# Reshaping a nanobody against a bacterial cache domain

A tryptophan, presenting its broad indole ring from a β-strand, is the landmark of this site on a bacterial cache domain-containing protein. Other aromatic side chains lie around it, with loops and the start of the chain nearby.

Target sequence: MNKAADLINRKGKEAFQEFRVKGSEWFHGTTYLFVYDMNSKVLLNPAFPAREGTMVTGQKDANGKLFHDALIETAADKGSGWVDYMFPKPGQSTPSHKWTYVKSVKIDGEAGLVGSGFYPD

Starting nanobody: QVQLQESGGGLVQAGGSLRLSCVASGRTSDLDLMVWFRQAPGKERKFVAAIYEGSAIYAESVKGRFTISRDNAKNTVHLQMNSLKPEDTAVYYCHSTADFGREDYWGKGTQVTVSS

Folding the sequences together gives this model.
């Protein structure tokens, strides 16, 4: 996570090219990075590219949790931390339990977050 | 390569405590996420606790009773298990990832048996 945040802080959105490379250290199996700005816009999601450019405020997981908002609040209030929610694994439509670690970043001078997680089950 | 070895399991009465250890050896500098799982007989393996960059998370069933900690100088992760219940009976597995999850490693497990 620290390496990804450092790349974003140095390169801004230019870092995203590396994060999209399937089979790389950044994107393999169920591992991928996602990035939001602090206005709830999805800037990067290589596992679910159709989400990029969308606003995610108020969206709930299968259990009714406002998980996007929780990710943003965690990054904004604490700088980093864990959030859990229900989300599909890459290539699947059925939600699975996911733990995500998020970290605040600066993206071309603007506040944002980078996250990655794992599916414990 | 990395090898993980669990220890500290055993038989304990309900309400008791155990402390599990997982020692990592080999190329340990790339290890990032350290996780404890457990598997009861005939059941699926289940998440117990994880630690990343000093930040810990817990399965709801163990929150407030178990504490995960990591000693990077000794390449060791601990699981302090307090207020043990019979439903905590399982083989406990240490799991770690390296190279941002590209490589993953499992220990052989240590048995924990909690009697009523």
């Amino acid at each position: 996570m620290n390496k990804a945040a450092d790349l974003i802080n140095r390169k801004g959105k230019e870092a995203f090219q590396e994060f999209r490379v399937k089979g790389s250290e950044w994107f393999h199996g169920t591992t991928y990075l996602f990035v939001y700005d602090m206005n709830s816009k999805v800037l990067l999601n290589p596992a679910f590219p159709a989400r990029e450019g969308t606003m995610v405020t108020g969206q709930k997981d299968a259990n009714g949790k406002l998980f996007h908002d929780a990710l943003i609040e965690t990054a904004a209030d604490k700088g980093s931390g864990w959030v859990d929610y229900m989300f599909p694994k890459p290539g699947q439509s059925t939600p699975s339990h996911k733990w995500t670690y998020v970290k605040s970043v600066k993206i071309d001078g603007e506040a944002g977050l980078v996250g990655s997680g794992f599916y414990p089950d | 390569q990395v090898q993980l070895q669990e220890s500290g399991g055993g038989l304990v009465q309900a309400g008791g405590s155990l402390r599990l250890s997982c020692v990592a050896s080999g190329r340990t500098s790339d290890l990032d996420l350290m996780v404890w799982f457990r598997q009861a007989p005939g059941k699926e393996r289940k998440f117990v606790a994880a630690i990343y960059e000093g930040s810990a998370i817990y399965a709801e069933s163990v929150k407030g009773r178990f504490t995960i900690s990591r000693d990077n100088a000794k390449n060791t992760v601990h699981l302090q298990m307090n207020s043990l219940k019979p439903e905590d009976t399982a083989v406990y597995y240490c799991h770690s990832t390296a190279d941002f999850g590209r490589e993953d490693y499992w220990g052989k497990g240590t048995q924990v048996t909690v009697s009523s």

Numbering runs sequentially along each chain, without an antibody scheme. The tryptophan is the target's Trp82, flanked by Trp99, Tyr101 and Phe118. The nanobody initially covers this patch with Leu33 from CDR1, Ala50, Tyr52 and Ile57 from CDR2, and framework Phe47, while Arg102 in CDR3 reaches the target's Ser24 and Glu25.

Every structure and every effect on binding described here is computed, not measured. Each round makes swaps in the nanobody's parent sequence, the best design so far, and is judged against it.

## Round 1

Phe100→His with Arg102→Ile scores far below the parent sequence, and the complex has no reliable pose. Phe100 only grazed the target, but Arg102 hydrogen-bonded to the backbone of target Ser24 and lay against Glu25. Isoleucine offers neither a donor nor a positive charge, a plausible cost, although the histidine may share the blame.

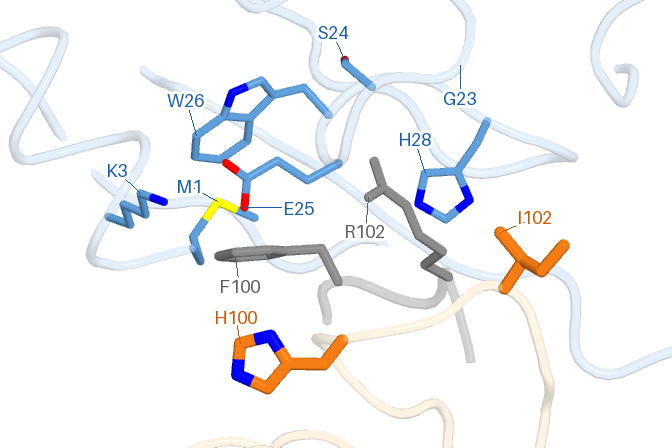
Phe100→His and Arg102→Ile on the earlier pose near target Ser24, Glu25 and His28, with old side chains gray, new ones orange and target residues blue. Throughout, dashed lines are the polar contacts of just the one model drawn; some don't hold up in repeat predictions, and the text doesn't count them.

## Round 2

Leu33→Ile and Tyr52→Glu make the modelled interaction much weaker, leaving the binder's position uncertain. Leu33 rested on the target's Trp82 and Phe118, while Tyr52 lay against Met1, Trp82 and Tyr101. A carboxylate would be costly to bury among these rings, and β-branching at 33 may disturb the fit.

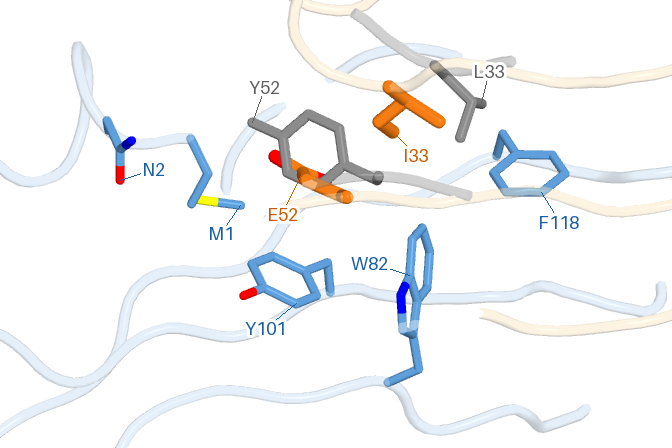
Tyr52→Glu and Leu33→Ile beside target Met1, Trp82, Tyr101 and Phe118.

## Round 3

With Tyr52→Asn and Phe100→Gly, predicted affinity is lower. Asn52 still meets target Trp82 but gives up Tyr101 and the hydrogen bond to Met1's backbone. Gly100 merely brushes target Glu25, from which the binder's Arg102 withdraws. New contacts from binder Asp32 and Glu53 to the target's first residues apparently do not compensate.

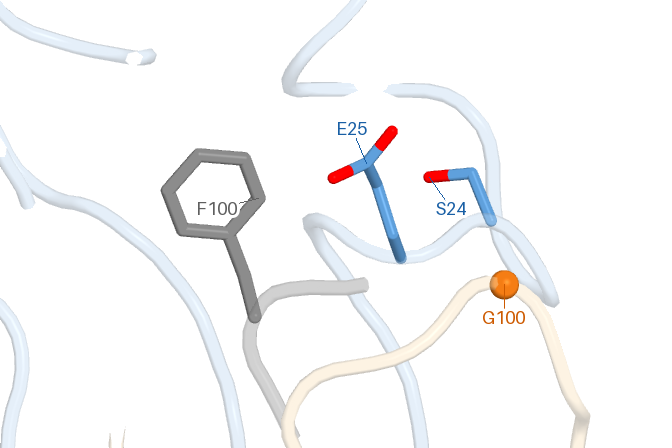
Phe100→Gly near target Ser24 and Glu25, with the old binder laid onto the new pose.

## Round 4

Ala50→Ile, Gly101→Tyr and Arg102→His underperform badly in silico, with no dependable docking. Two small residues grow, one against target Phe118 and one near His28, and the arginine that bonded to Ser24 is replaced. Crowding and the lost bond are both possible causes.

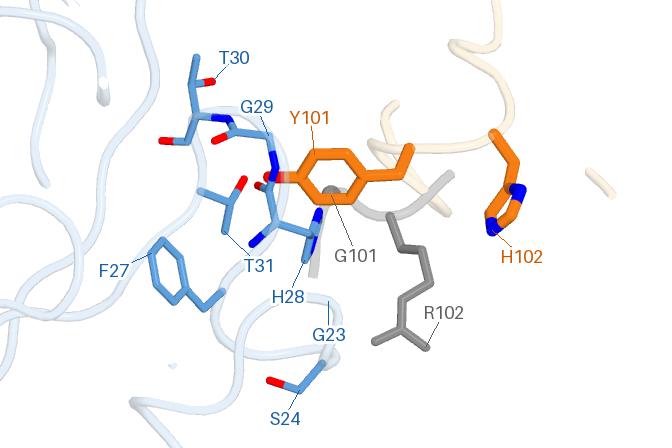
Gly101→Tyr and Arg102→His on the earlier pose near target Ser24, Phe27 and His28.

## Round 5

Tyr52→Ala with Asp99→Gly strengthens the modelled interaction, and both swaps enter the parent sequence. Ala52 relinquishes target Met1 but still touches Trp82 and Tyr101. Asp99 sat close to the target's like-charged Glu25, whereas Gly99 makes a backbone hydrogen bond to His28.

The nanobody shifts, bringing its Val35 onto Phe118 and its Ala50 onto Trp82. Relieved repulsion and a closer fit could each contribute, evidently outweighing the hydrogen bonds lost by binder Glu53 and Ser55.

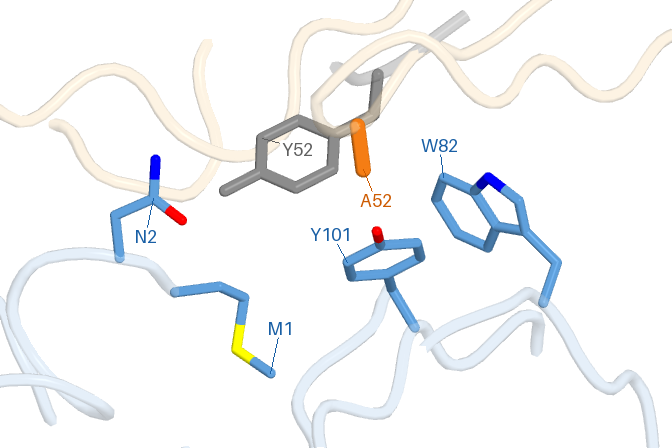
Tyr52→Ala with target Met1, Asn2, Trp82 and Tyr101.

## Round 6

Leu33→Tyr and Phe100→Leu score above the parent sequence and are carried forward. Leu33 had come to rest on target Gly117; the tyrosine reaches Trp82, putting one aromatic against another. Leu100 settles on target Phe118, where the phenylalanine had only skimmed His28. Binder Leu31 also gains the target's Met1, Thr31 and Ser116, so the benefit probably reflects better packing across both loops.

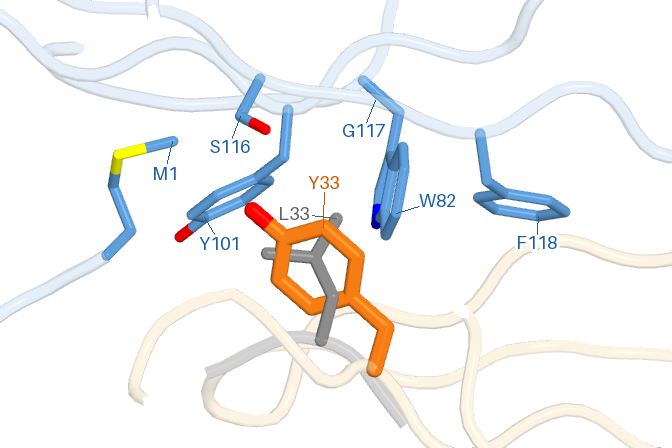
Leu33→Tyr among target Trp82, Gly117 and Phe118.

## Round 7

Predicted affinity is much lower with Glu53→Leu, Ile57→Val and Leu100→Glu. In the parent, Glu53 forms a salt bridge with target Lys103 and hydrogen-bonds to Tyr101 and the backbone of Met1 and Asn2. Leucine occupies that corner but can make none of these side-chain bonds. Val57 and Glu100 both lose target Phe118, so polar and hydrophobic contacts suffer together.

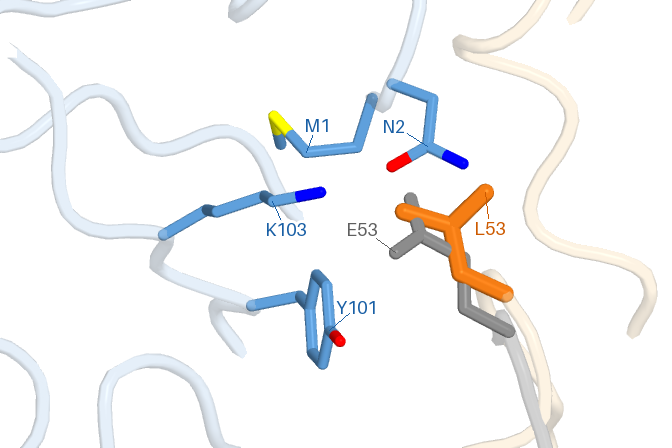
Glu53→Leu beside target Met1, Asn2, Tyr101 and Lys103.

## Round 8

Leu31→Asn and Glu53→Gln weaken the modelled interaction. Leu31 nestled among the target's Met1, Trp26, Thr31, Leu33 and Ser116, of which asparagine retains only Trp26. Gln53 hydrogen-bonds to target Asn2 and Tyr101 but cannot keep the Lys103 salt bridge. Similar shapes seem insufficient here without the original hydrophobicity or charge.

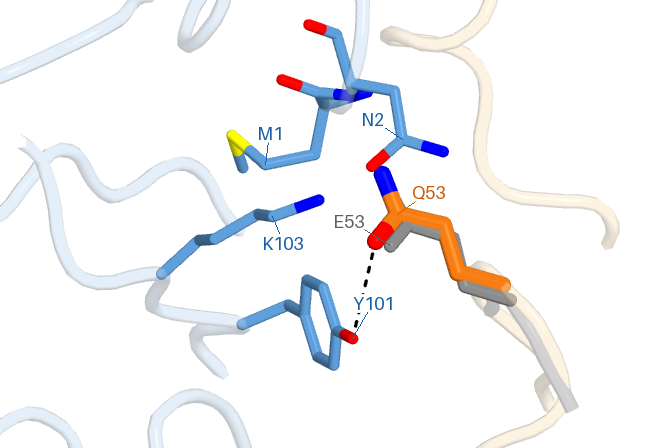
Glu53→Gln beside target Asn2, Tyr101 and Lys103.

## Round 9

Asp30→Gln, Tyr33→Ile and Ile57→Ala score below the parent sequence. Asp30 hydrogen-bonded to the target backbone from Met1 to Ala4, much as aspartate often caps the start of a helix. Glutamine turns to target Glu25 instead, and binder Leu31 loses much of its packing. Ile33 adds contact with target Gly117 and Phe118, while Ala57 lets go of Phe118. The lost cap is a reasonable suspect, though it is not tested alone.

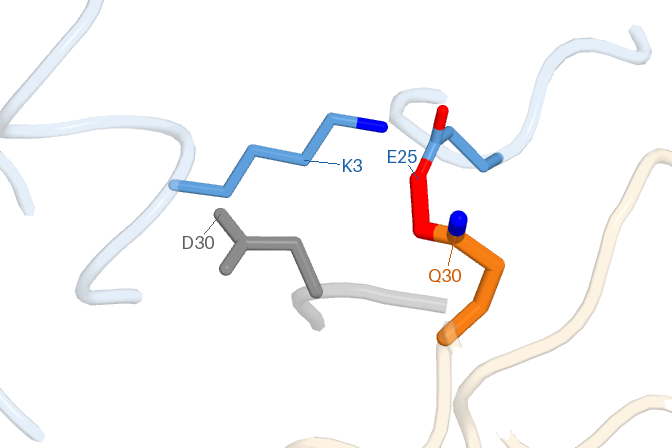
Asp30→Gln near target Lys3 and Glu25, with the old binder laid onto the new pose.

## Round 10

The pair Asp30→Ile and Val35→Tyr underperforms by a wide margin in silico. Isoleucine cannot cap a backbone and finds no lasting contact. Tyr35 touches target Phe118 as valine did, but the pose moves and binder Leu31 leaves Met1, Trp26 and Thr31. A missing anchor or the added bulk could drive that displacement.

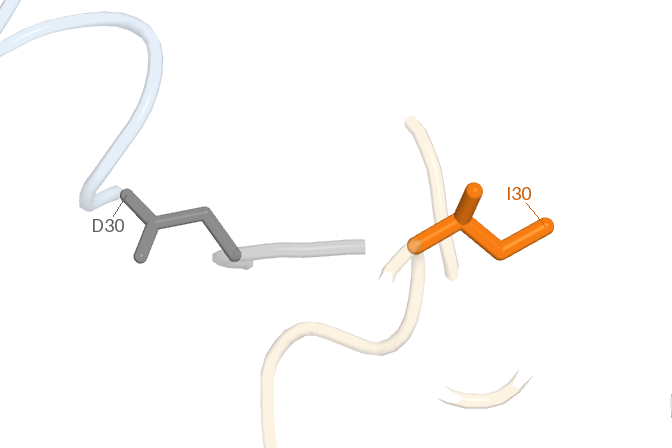
Asp30→Ile with the old binder laid onto the new pose, and no target residue close enough to draw.

## Round 11

Asp30→Asn with Ala56→Thr lowers predicted affinity. Position 56 only grazes target Trp82 either way, which points toward position 30. Asparagine is nearly the same shape as aspartate, yet it trades the backbone bonds for one to target Glu25, and binder Leu31 again loses packing. In this pose, the target's N-terminus appears to favor a negative charge.

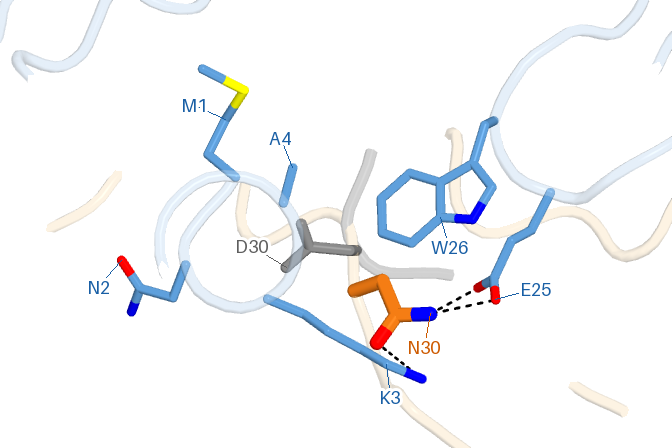
Asp30→Asn near the target's Met1 to Ala4, Glu25 and Trp26.

## Round 12

Tyr33→Ser and Val35→Ser leave the modelled interaction far weaker, with no convincing arrangement of the chains. The old side chains covered target Trp82 and Phe118, respectively. Small hydroxyl-bearing residues probably leave too little nonpolar surface facing those rings.

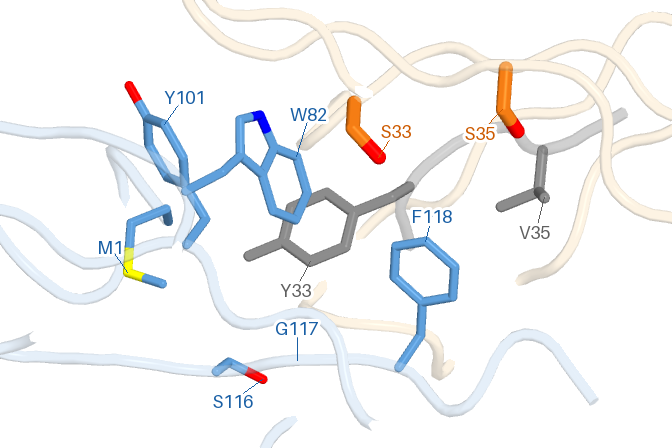
Tyr33→Ser and Val35→Ser opposite target Trp82 and Phe118.

## Round 13

Tyr33→Arg, Val35→Phe and Ile57→Tyr score far below the parent sequence, and the pose becomes unreliable. All three positions faced the aromatic patch formed by target Trp82, Trp99 and Phe118. Arginine can stack on a tryptophan, but adding a charge and two rings together may overfill this space.

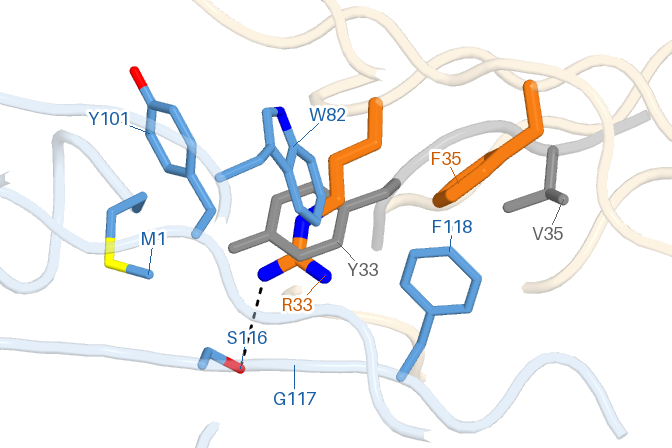
Tyr33→Arg and Val35→Phe opposite target Trp82 and Phe118.

## Round 14

With Ala52→Arg and Ile57→Ala, predicted affinity falls sharply and no trustworthy pose emerges. Ala52 fitted against target Trp82 and Tyr101, where a long cation may be hard to accommodate. Ala57 still allowed docking in round 9, which casts more suspicion on the arginine without isolating it.

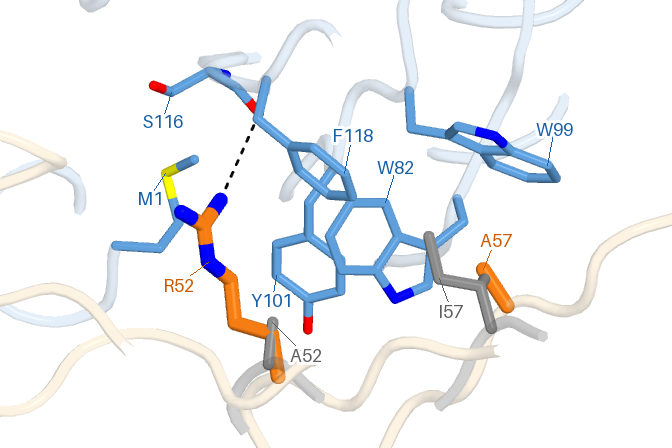
Ala52→Arg and Ile57→Ala around target Trp82, Trp99, Tyr101 and Phe118.

## Round 15

Ser55→Asp with Leu100→Ile outperforms the parent sequence in silico, and both swaps are kept. Asp55 preserves the backbone hydrogen bond to target Trp82 and now also touches and hydrogen-bonds to Tyr101, taking over that bond from binder Glu53. A carboxylate is a good acceptor for a tyrosine hydroxyl. Ile100 loses target Phe118 and gains no stable partner, so the aspartate is the likelier contributor.

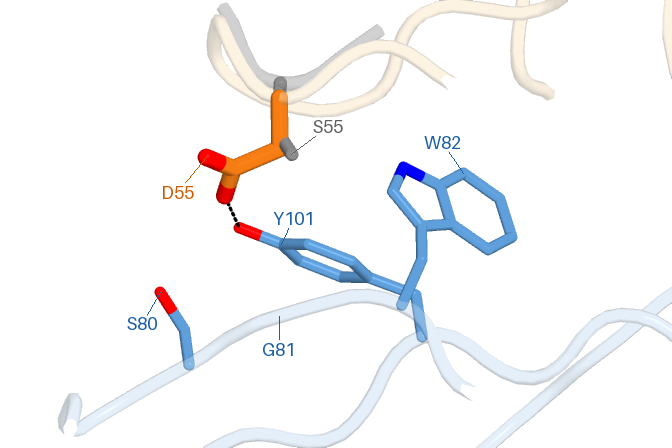
Ser55→Asp beside target Ser80, Gly81, Trp82 and Tyr101.

## Round 16

The modelled interaction gets much weaker with Asp30→Gln and Ile57→Asp. Gln30 abandons the target's N-terminus, the pose shifts, and binder Leu31 again loses packing. Asp57 stays against target Trp82 and Trp99 but leaves Phe118, placing a charge on a surface that probably compensates it poorly.

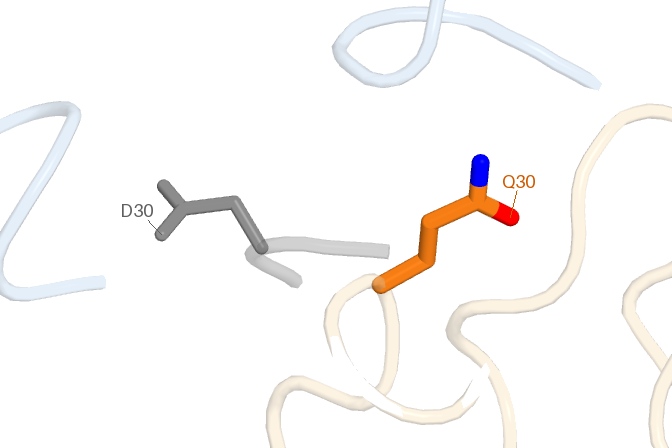
Asp30→Gln with the old binder laid onto the new pose, and no target residue within drawing range.

## Round 17

Thr97→Ser and Ile100→Leu underperform in silico. Thr97 touched target Phe118, and serine, a methyl group shorter, does not. Neither residue at 100 holds a contact. As the pose moves, binder Asp30 exchanges its hold on target Met1 for a salt bridge with Lys3. The missing methyl may matter, but the rearrangement clouds the explanation.

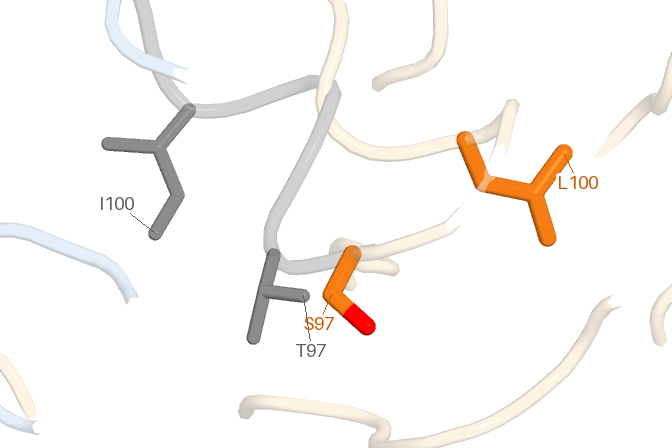
Ile100→Leu and Thr97→Ser with the old binder laid onto the new pose, and no target residue near enough to show.

## Round 18

Ala50→Val, Ile57→Gly and Ile100→Leu raise predicted affinity and give a new parent sequence. Val50 adds target Trp82 to its contact with Phe118, while Gly57 only brushes Trp82 and Trp99. In the shifted pose, binder Phe47 reaches Trp99 and Tyr33 reaches Phe118, suggesting that neighbors take over the surface Ile57 vacates.

Leu100 now lies on target Trp26 and makes backbone hydrogen bonds to His28 and Thr31. The same swap found no partner in round 17, so its role depends on context. Binder Asp30 releases target Met1, showing that this anchor is dispensable in the new arrangement.

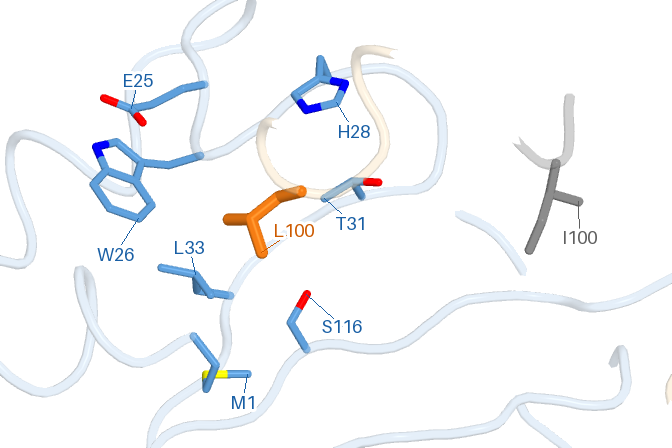
Ile100→Leu near target Trp26, His28 and Thr31, with the old binder laid onto the new pose.

## Round 19

Asp32→Glu and Gly54→Glu leave predicted affinity essentially unchanged, and the parent sequence stays. Neither original residue had a persistent target contact. Glu32 reaches the backbone of target Met1 while Glu54 remains free, so an extra hydrogen bond need not bring a net gain.

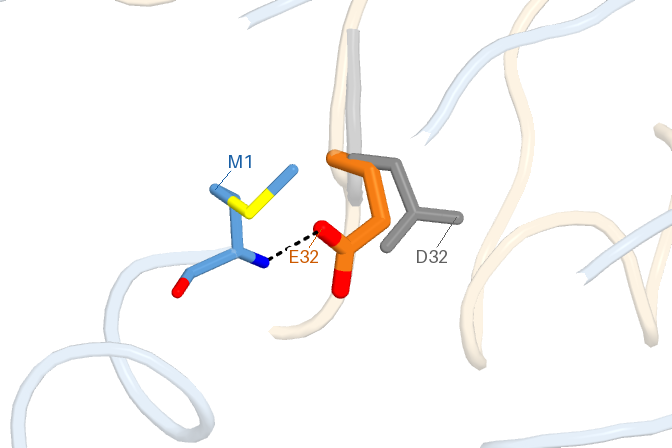
Asp32→Glu beside target Met1.

## The final design

The round 18 design is the best overall, scoring far above the start with a confidently predicted interface. It carries Leu33→Tyr, Ala50→Val, Tyr52→Ala, Ser55→Asp, Ile57→Gly, Asp99→Gly and Phe100→Leu.

Final sequence: QVQLQESGGGLVQAGGSLRLSCVASGRTSDLDYMVWFRQAPGKERKFVAVIAEGDAGYAESVKGRFTISRDNAKNTVHLQMNSLKPEDTAVYYCHSTAGLGREDYWGKGTQVTVSS

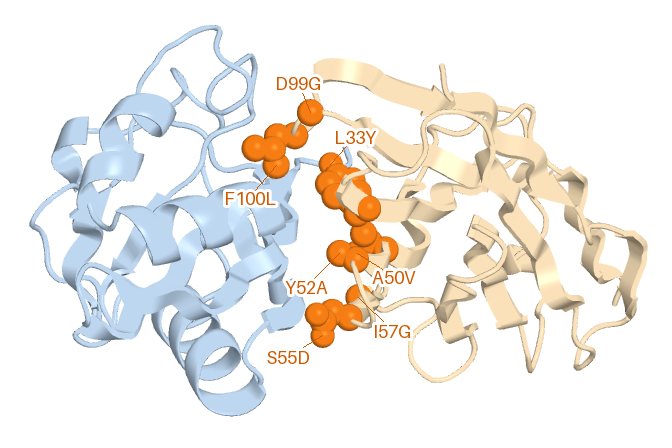
The whole final complex, with the target pale blue, the binder pale orange and side chains that differ from the start as orange spheres.

## What this target wants

The predictions favor a fitted hydrophobic cover over the target's Trp82, Trp99 and Phe118. Binder Tyr33 and Val50 supply it together with framework Phe47, while Phe37 meets target Pro120. A small alanine suits binder position 52, and glycine serves at 57 when neighbors cover the rings.

At the edge, the predictions favor acidic hydrogen-bonding groups: binder Asp55 for target Ser80 and Tyr101, and Glu53 for Asn2. Against the target loop from Ser24 to Thr31, they favor an uncharged Gly99, an aliphatic Leu100 and the positive Arg102.

Designs fare poorly in the predictions with charges at 33, 52 or 57, bulky rings at 35, or an acid at 100, and an acid at 99 risks repelling target Glu25. Replacing binder Asp30 is also disfavored while it caps the target's N-terminus. Because the swaps come in groups and the pose moves, these preferences are best read as combinations that still await experiment.